The target is a DUF960 domain-containing protein from Butyricicoccus pullicaecorum, possibly just one domain of it: MKPRYITCGIQTTIPPWLQTLLWYMRDSMEVSERDYLQIFHLSCDGDRQRIEHTQEQPEYKHIVTIPGEQPVEVKVYIIEDPDHITMLLADEY

The starting binder is a nanobody of 125 residues: QVQLVESGGGVVQPGRSLRLSCAASGSTYRIYEMGWYRQAPGKQRELVASIIRIESRTNYADSVKGRFTISRDNSKNTMYLQMNSLKPEDTAVYYCYAIIRYLLPGGRLVSYDYWGQGTQVTVSS

Predicted structure:
Amino acid sequence: MKPRYITCGIQTTIPPWLQTLLWYMRDSMEVSERDYLQIFHLSCDGDRQRIEHTQEQPEYKHIVTIPGEQPVEVKVYIIEDPDHITMLLADEY
Amino acid sequence: QVQLVESGGGVVQPGRSLRLSCAASGSTYRIYEMGWYRQAPGKQRELVASIIRIESRTNYADSVKGRFTISRDNSKNTMYLQMNSLKPEDTAVYYCYAIIRYLLPGGRLVSYDYWGQGTQVTVSS
């Protein structure tokens, strides 16, 4: 497995349980090919955490809504490079 | 390395249209942004339009808003600039550019800029 990194923005903004879930959602994709860029739109749905996971090519979309005590509103990327993978906030890219 | 080849320039009358193309080749999978600058004689190079590959976010100079449209074709790694309602002040050499962004281990962002050779657009009666 390639080494995985998170940025300071992820560390301070995204709780660890949610980080683990985003990694799992990427790893469990049922798609013919993973794009280098995975996009996660995190939003509040009342007191629940909504997560919309997409990639561009091939097109993929998966939405999960789960209970969360303090839902976060932010866009997160997971970007795969040849030797490593990084989770970061969209505005850090 | 990324190589950029512009095409579609030419001489047209005011009010007419041109479509510029920029084909990217080489290590293109990490292109973050593509766009167009232009330079008229005796003037500094100015941004015309850009498109960020992620989410297809676009930006336009005020002087071209509503007249020019930037787009991309993922299957060919090609970017287009549709230039409508051309004016004499649009006369310039148009340069395609691309920005590649690479994340180092630990998340540090590194950017590299690449430029095309330019294509002449002349708008005259």

The site lies mostly on the target's strands, which contribute L37, I39, K75, Y77, I79, H84, T86 and L88 among others, with Y36, E56 and the terminal Y93 in loops. The nanobody's Y32, I54, R101, L103 and L109 all lean on Y93. Salt bridges join binder R30 to target D81, binder E55 to target K75, and binder R72 to target E56. Numbering is sequential along each chain, not by an antibody scheme, and every change is made in the binder. All structures and shifts in binding here are computed, not measured.

The first variant combines I54->M in CDR2 with G106->I in CDR3. I54 rests against the target's L37, Y77 and Y93, while G106 only grazes its Y5. The modelled interface deteriorates, and the starting design remains the running best. The variant has no reliable bound pose, so there are no new contacts to read, and either change could be responsible.

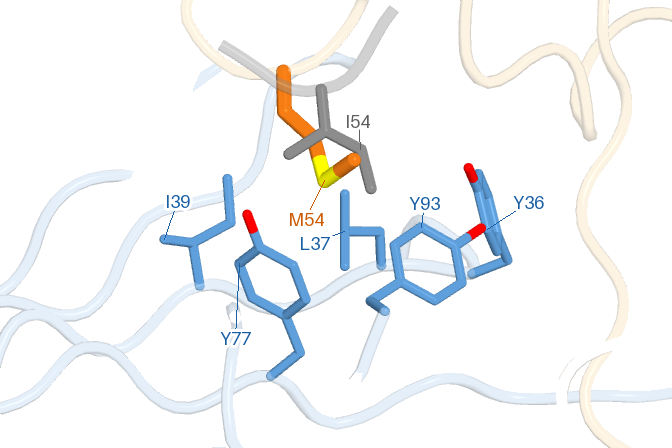
I54->M near target L37, Y77 and Y93, with the old side chain gray, the new one orange and target residues blue. Each close-up shows one of several predicted models, with close polar atoms joined by dashes; the description keeps to bonds found in a majority of the models.

I54->P alters the same contact with target L37, Y77 and Y93, this time alone. The modelled interface improves, and this becomes the running best. Proline keeps that packing, while binder E55 gains a backbone hydrogen bond to target E56 and binder R72 loses its salt bridge there. The ring probably stiffens CDR2 in a shape that suits the site.

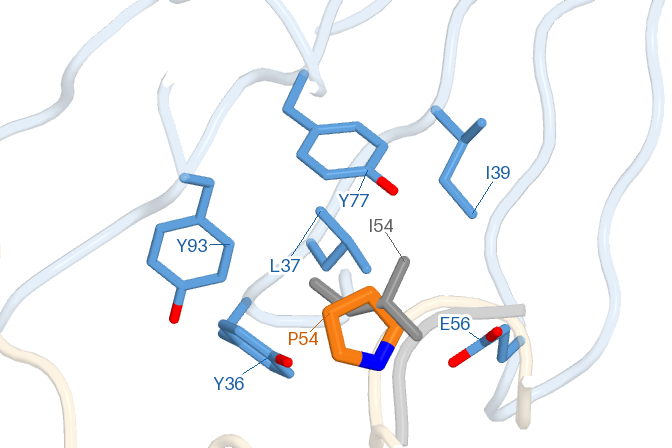
I54->P among target L37, E56, Y77 and Y93.

L104->T replaces a CDR3 leucine that just brushes target H84. The variant is predicted to bind more weakly and is dropped. Threonine is equally peripheral, and binder Y102 now lies against H84, but L103 loses its packing on target I79 and Y93. A beta-branched neighbor may shift the backbone that positions L103.

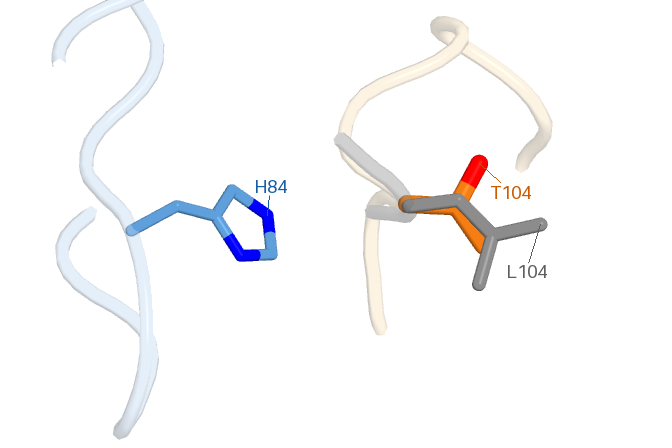
L104->T beside target H84.

L103->F and L104->F come together. L103 nestles among target I79, L88 and Y93 and hydrogen-bonds to H84 through its backbone, whereas L104 hardly meets H84. The predicted effect is strongly negative. F103 keeps the hydrogen bond and reaches target T7 and T86, but leaves I79, and F104 stays marginal. The ring may fit poorly where leucine sat, though this pair cannot separate the changes.

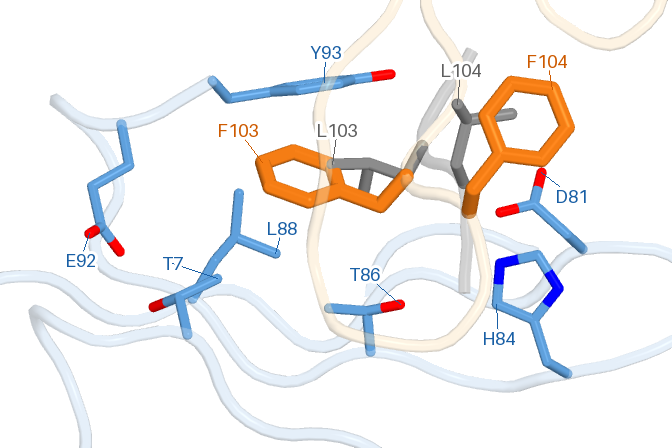
L103->F and L104->F with target T7, H84, T86, L88 and Y93.

Y32->H in CDR1 is paired with E55->D in CDR2. Y32 lies against target Y93. E55 packs against target I39 and K75, forms a salt bridge with K75, and hydrogen-bonds to Y77 and, by its backbone, to E56. This variant is less likely to bind, by the model. H32 still meets Y93, but D55 keeps only the salt bridge, plausibly because it is too short for the rest. New salt bridges from binder R53 to target D35 and E56, and from R72 to E56, do not make up the difference.

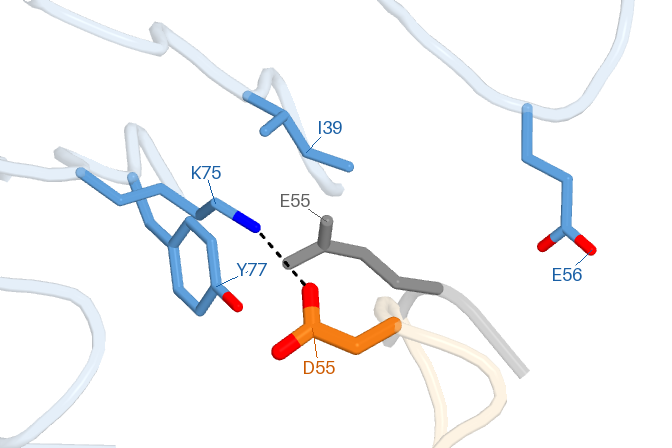
E55->D with target I39, E56, K75 and Y77.

R53->S and Y102->S shrink two large side chains. R53, in CDR2, leans on target Y36, and Y102, in CDR3, has no lasting contact with the target. The pair is computed to be favorable and joins proline 54 in the running best. S53 only skims target Y36 and E56, and S102 stays clear of the target. The contacts do not explain the gain, and neither change can claim it alone.

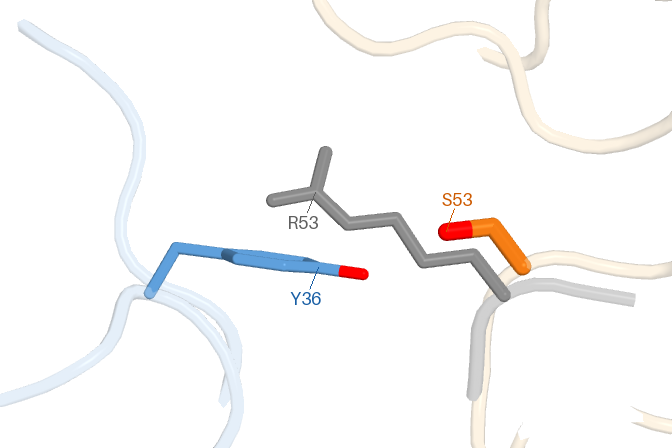
R53->S beside target Y36.

L103->R puts a charge where leucine packs against target I79, T86, L88 and Y93. The modelled interface deteriorates sharply. Arginine retains L88 and the backbone bond to H84, and reaches target E92, hydrogen-bonding to its backbone. It gives up I79, T86 and Y93, and binder L109 also comes off Y93. A polar contact at the edge seems a poor exchange for filling this largely hydrophobic patch.

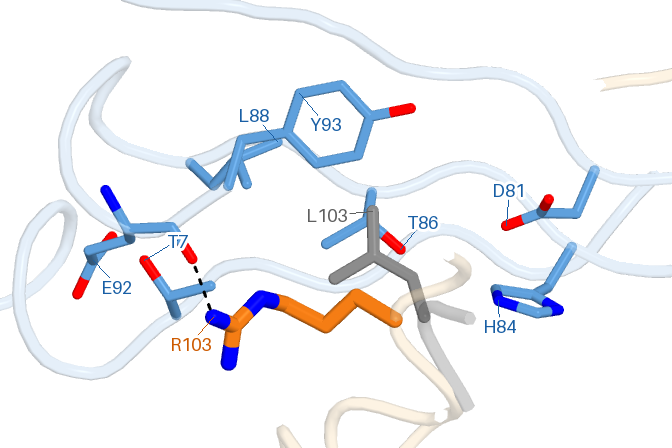
L103->R with target H84, T86, L88, E92 and Y93.

G106->T adds a side chain to a residue in faint contact with target Y5 and I6. The predicted effect is negative. Threonine finds no stable partner, and binder L103 slips off target Y93. Glycine may permit a backbone turn that other residues adopt less easily.

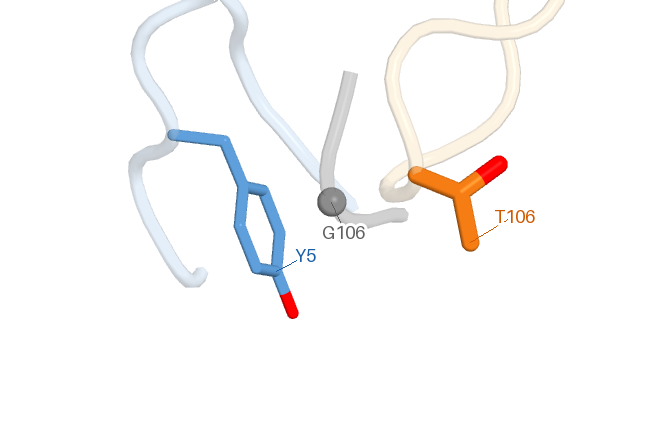
G106->T near target Y5.

P54->V and P105->W replace a proline in each of CDR2 and CDR3. In the running best, P54 sits on target Y77 and Y93, and P105 on target Y5 and H84. Predicted binding is essentially unchanged, so both prolines stay. V54 trades Y77 for L37, and W105 trades H84 for D83. Each may be an adequate hydrophobic substitute, or a gain at one may mask a loss at the other.

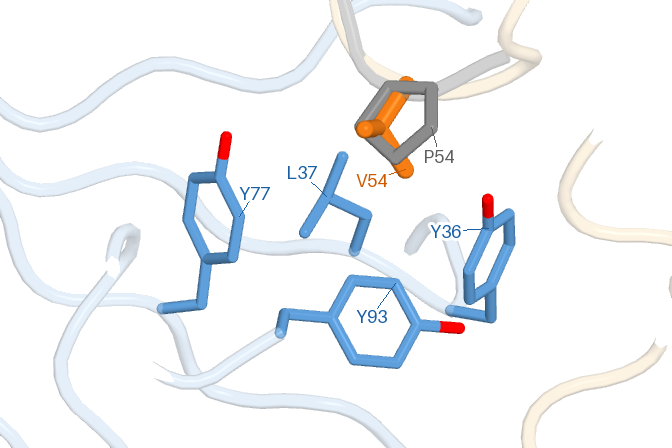
P54->V with target Y36, L37, Y77 and Y93.

G106->S tries a smaller side chain at the glycine that skims target Y5 and I6. The variant is predicted to bind more weakly. Serine makes no persistent contact, and although binder Y29 gains a hydrogen bond to the backbone of target E80, L103 again loses target Y93. That such a small residue behaves like threonine points to backbone shape more than bulk.

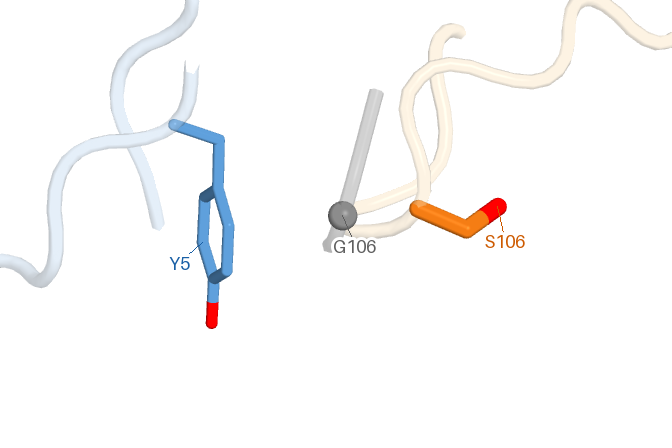
G106->S near target Y5.

Y32->H and L103->F are now combined. Both original residues touch target Y93, and L103 also covers I79, T86 and L88. The variant is far less likely to bind, by the model. H32 holds on to Y93, but F103 misses I79. Binder R30 loses its bonds to target E80 and D81, and P105 leaves target H84, despite new contacts from binder Y29 to D81 and S53 to Y36. The larger ring may be displacing the loops around it, although H32 could contribute.

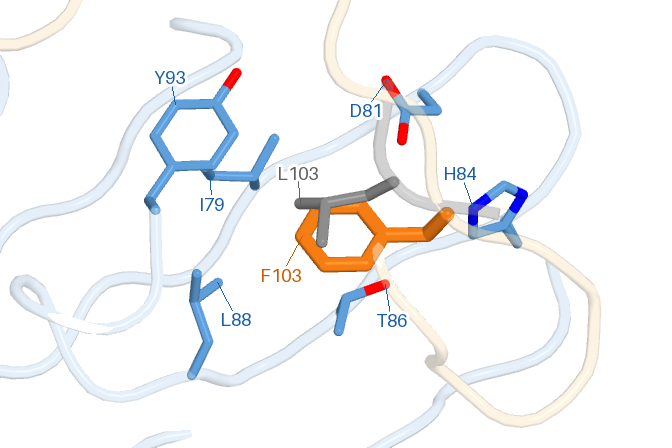
L103->F with target I79, H84, T86, L88 and Y93.

S53->R restores the original arginine, alongside R101->K in CDR3. S53 is in slight contact with target Y36 and E56, while R101 lies against target Y93 and hydrogen-bonds to its backbone. The predicted effect is neutral, and the running best stands. Lysine reproduces both interactions, and R53 only grazes Y36. Unless the changes cancel, position 101 accepts either long basic side chain and position 53 matters little.

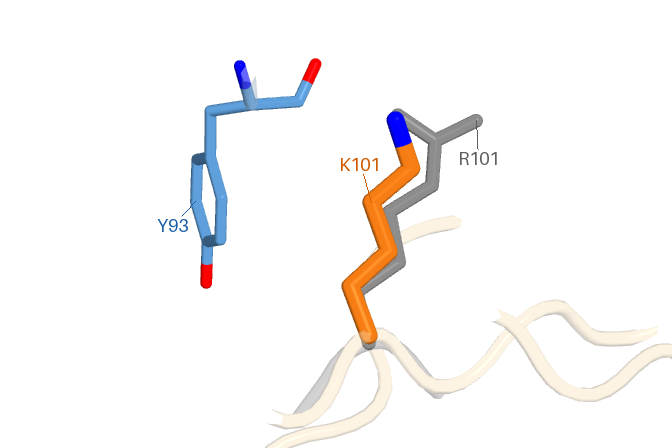
R101->K against target Y93.

E55->I exchanges the glutamate that engages target I39, E56, K75 and Y77 for a branched hydrocarbon. It is computed to be highly unfavorable, and the model no longer places the binder with confidence. Isoleucine can supply neither the salt bridge to K75 nor the hydrogen bond to Y77. Taken with the aspartate variant, this suggests that both charge and reach matter.

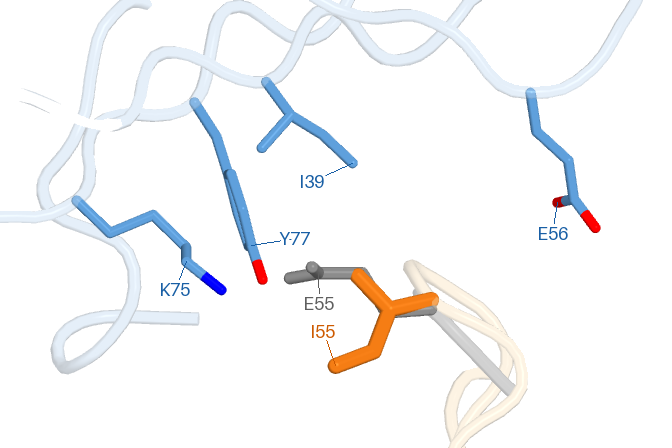
E55->I with target I39, E56, K75 and Y77.

R57->I in CDR2 and S102->G in CDR3 alter residues that make no regular contact with the target. The variant is predicted to bind more tightly, and both changes enter the running best. Neither new residue engages the target, and binder Y29 loses its packing on target P82, so the contacts offer no explanation. An effect on loop shape is possible, from either change or both.

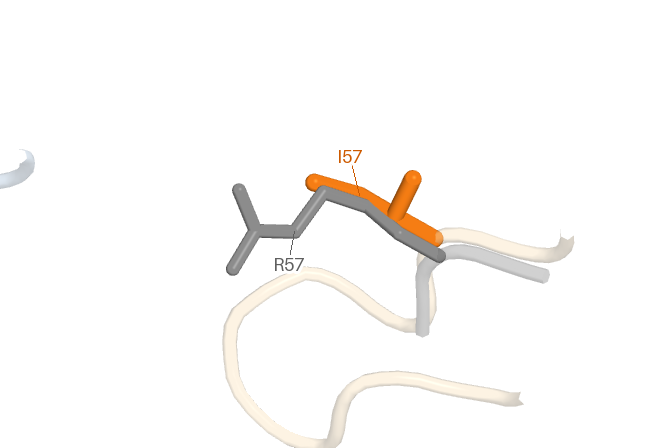
R57->I, with no target residue close enough to be drawn.

L103->F is now made alone, at the leucine that packs against target I79, L88 and Y93. The modelled interface deteriorates severely. Phenylalanine adds target T86 and a backbone bond to D81, and binder P54 regains target L37. However, F103 again lacks I79, and binder R30 loses its salt bridge to D81. This change is enough by itself for a large loss, probably because a flat ring cannot settle where the branched leucine does.

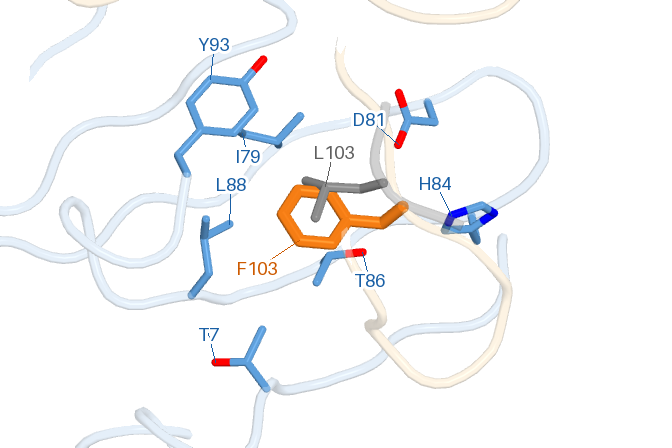
L103->F with target I79, D81, T86, L88 and Y93.

G106->D comes with L109->F, both in CDR3. The glycine lightly touches target Y5 and I6, and the leucine rests on target Y93. The variant is predicted to bind much more weakly. D106 has no stable contact, while F109 spreads over target E92 and Y93. Binder L103 loses I79 and Y93, and the bridge from binder R30 to target D81 breaks. The disturbance at L103 resembles that from threonine or serine at 106, but F109 may add to it.

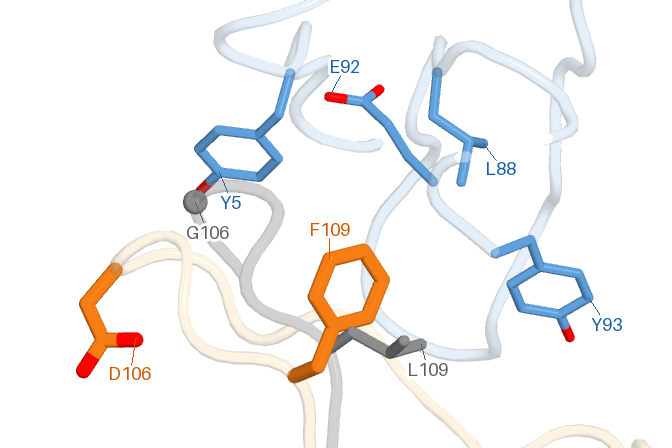
G106->D and L109->F with target Y5, L88, E92 and Y93.

P105->G and G106->N move the glycine one place along the loop. P105 packs against target Y5 and H84, with G106 just reaching Y5 and I6. The pair is computed to be unfavorable. G105 retains only a trace of the proline's contacts, and N106 has no lasting partner. Lost packing and an altered turn are both plausible causes.

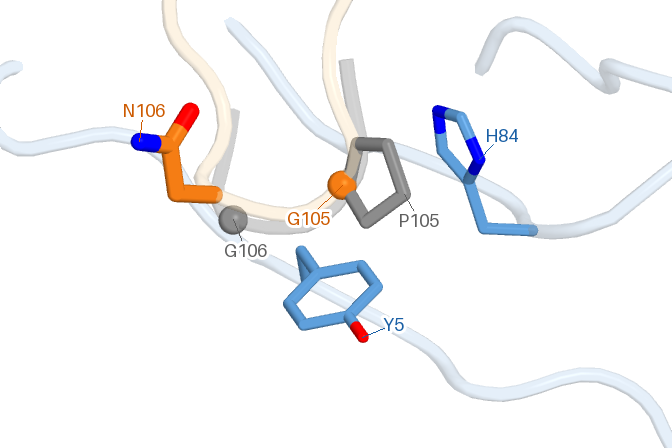
P105->G and G106->N near target Y5 and H84.

P105->N makes that position polar, replacing the ring that lies on target Y5 and H84. The predicted effect is markedly negative. Asparagine still meets Y5 and exchanges packing on H84 for a hydrogen bond. Since tryptophan was tolerated here in a paired variant, the position may need nonpolar surface more than proline itself.

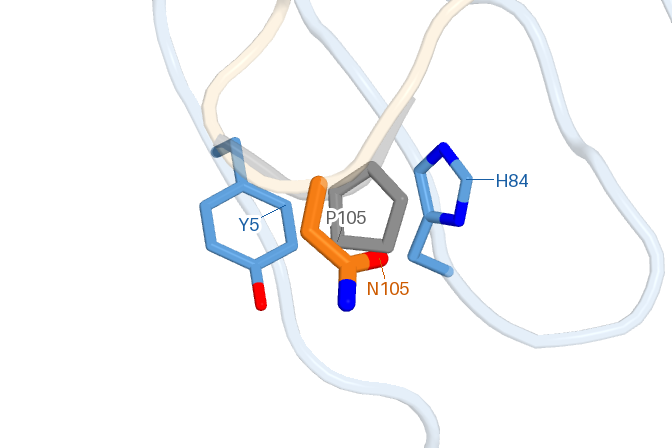
P105->N with target Y5 and H84.

The best design overall carries R53->S, I54->P, R57->I and Y102->G. It has a confidently modelled interface and is predicted to bind far more tightly than the start: QVQLVESGGGVVQPGRSLRLSCAASGSTYRIYEMGWYRQAPGKQRELVASIISPESITNYADSVKGRFTISRDNSKNTMYLQMNSLKPEDTAVYYCYAIIRGLLPGGRLVSYDYWGQGTQVTVSS

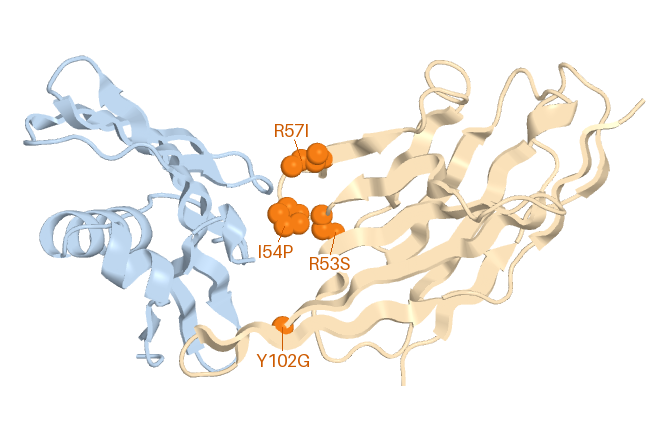
The final complex, with the target pale blue, the binder pale orange and side chains that differ from the start as orange spheres.

The predictions favor a binder that keeps leucine at 103 against target I79, L88 and Y93, and glutamate at 55 reaching target K75 and Y77. They favor proline at 54 on target Y77 and Y93, a nonpolar ring at 105 against target Y5, and glycine at 106. The best design also surrounds target Y93 with Y32, L109 and a long basic residue at 101, and retains the salt bridge from R30 to target D81. Binder positions 53, 57 and 102 have little direct contact and offer room to explore, though their individual effects are unresolved. The changes to avoid are phenylalanine or arginine at 103, an uncharged and probably a shorter residue at 55, threonine at 104, asparagine at 105, and side chains at 106. New contacts at the rim are not predicted to repay the loss of packing around L103.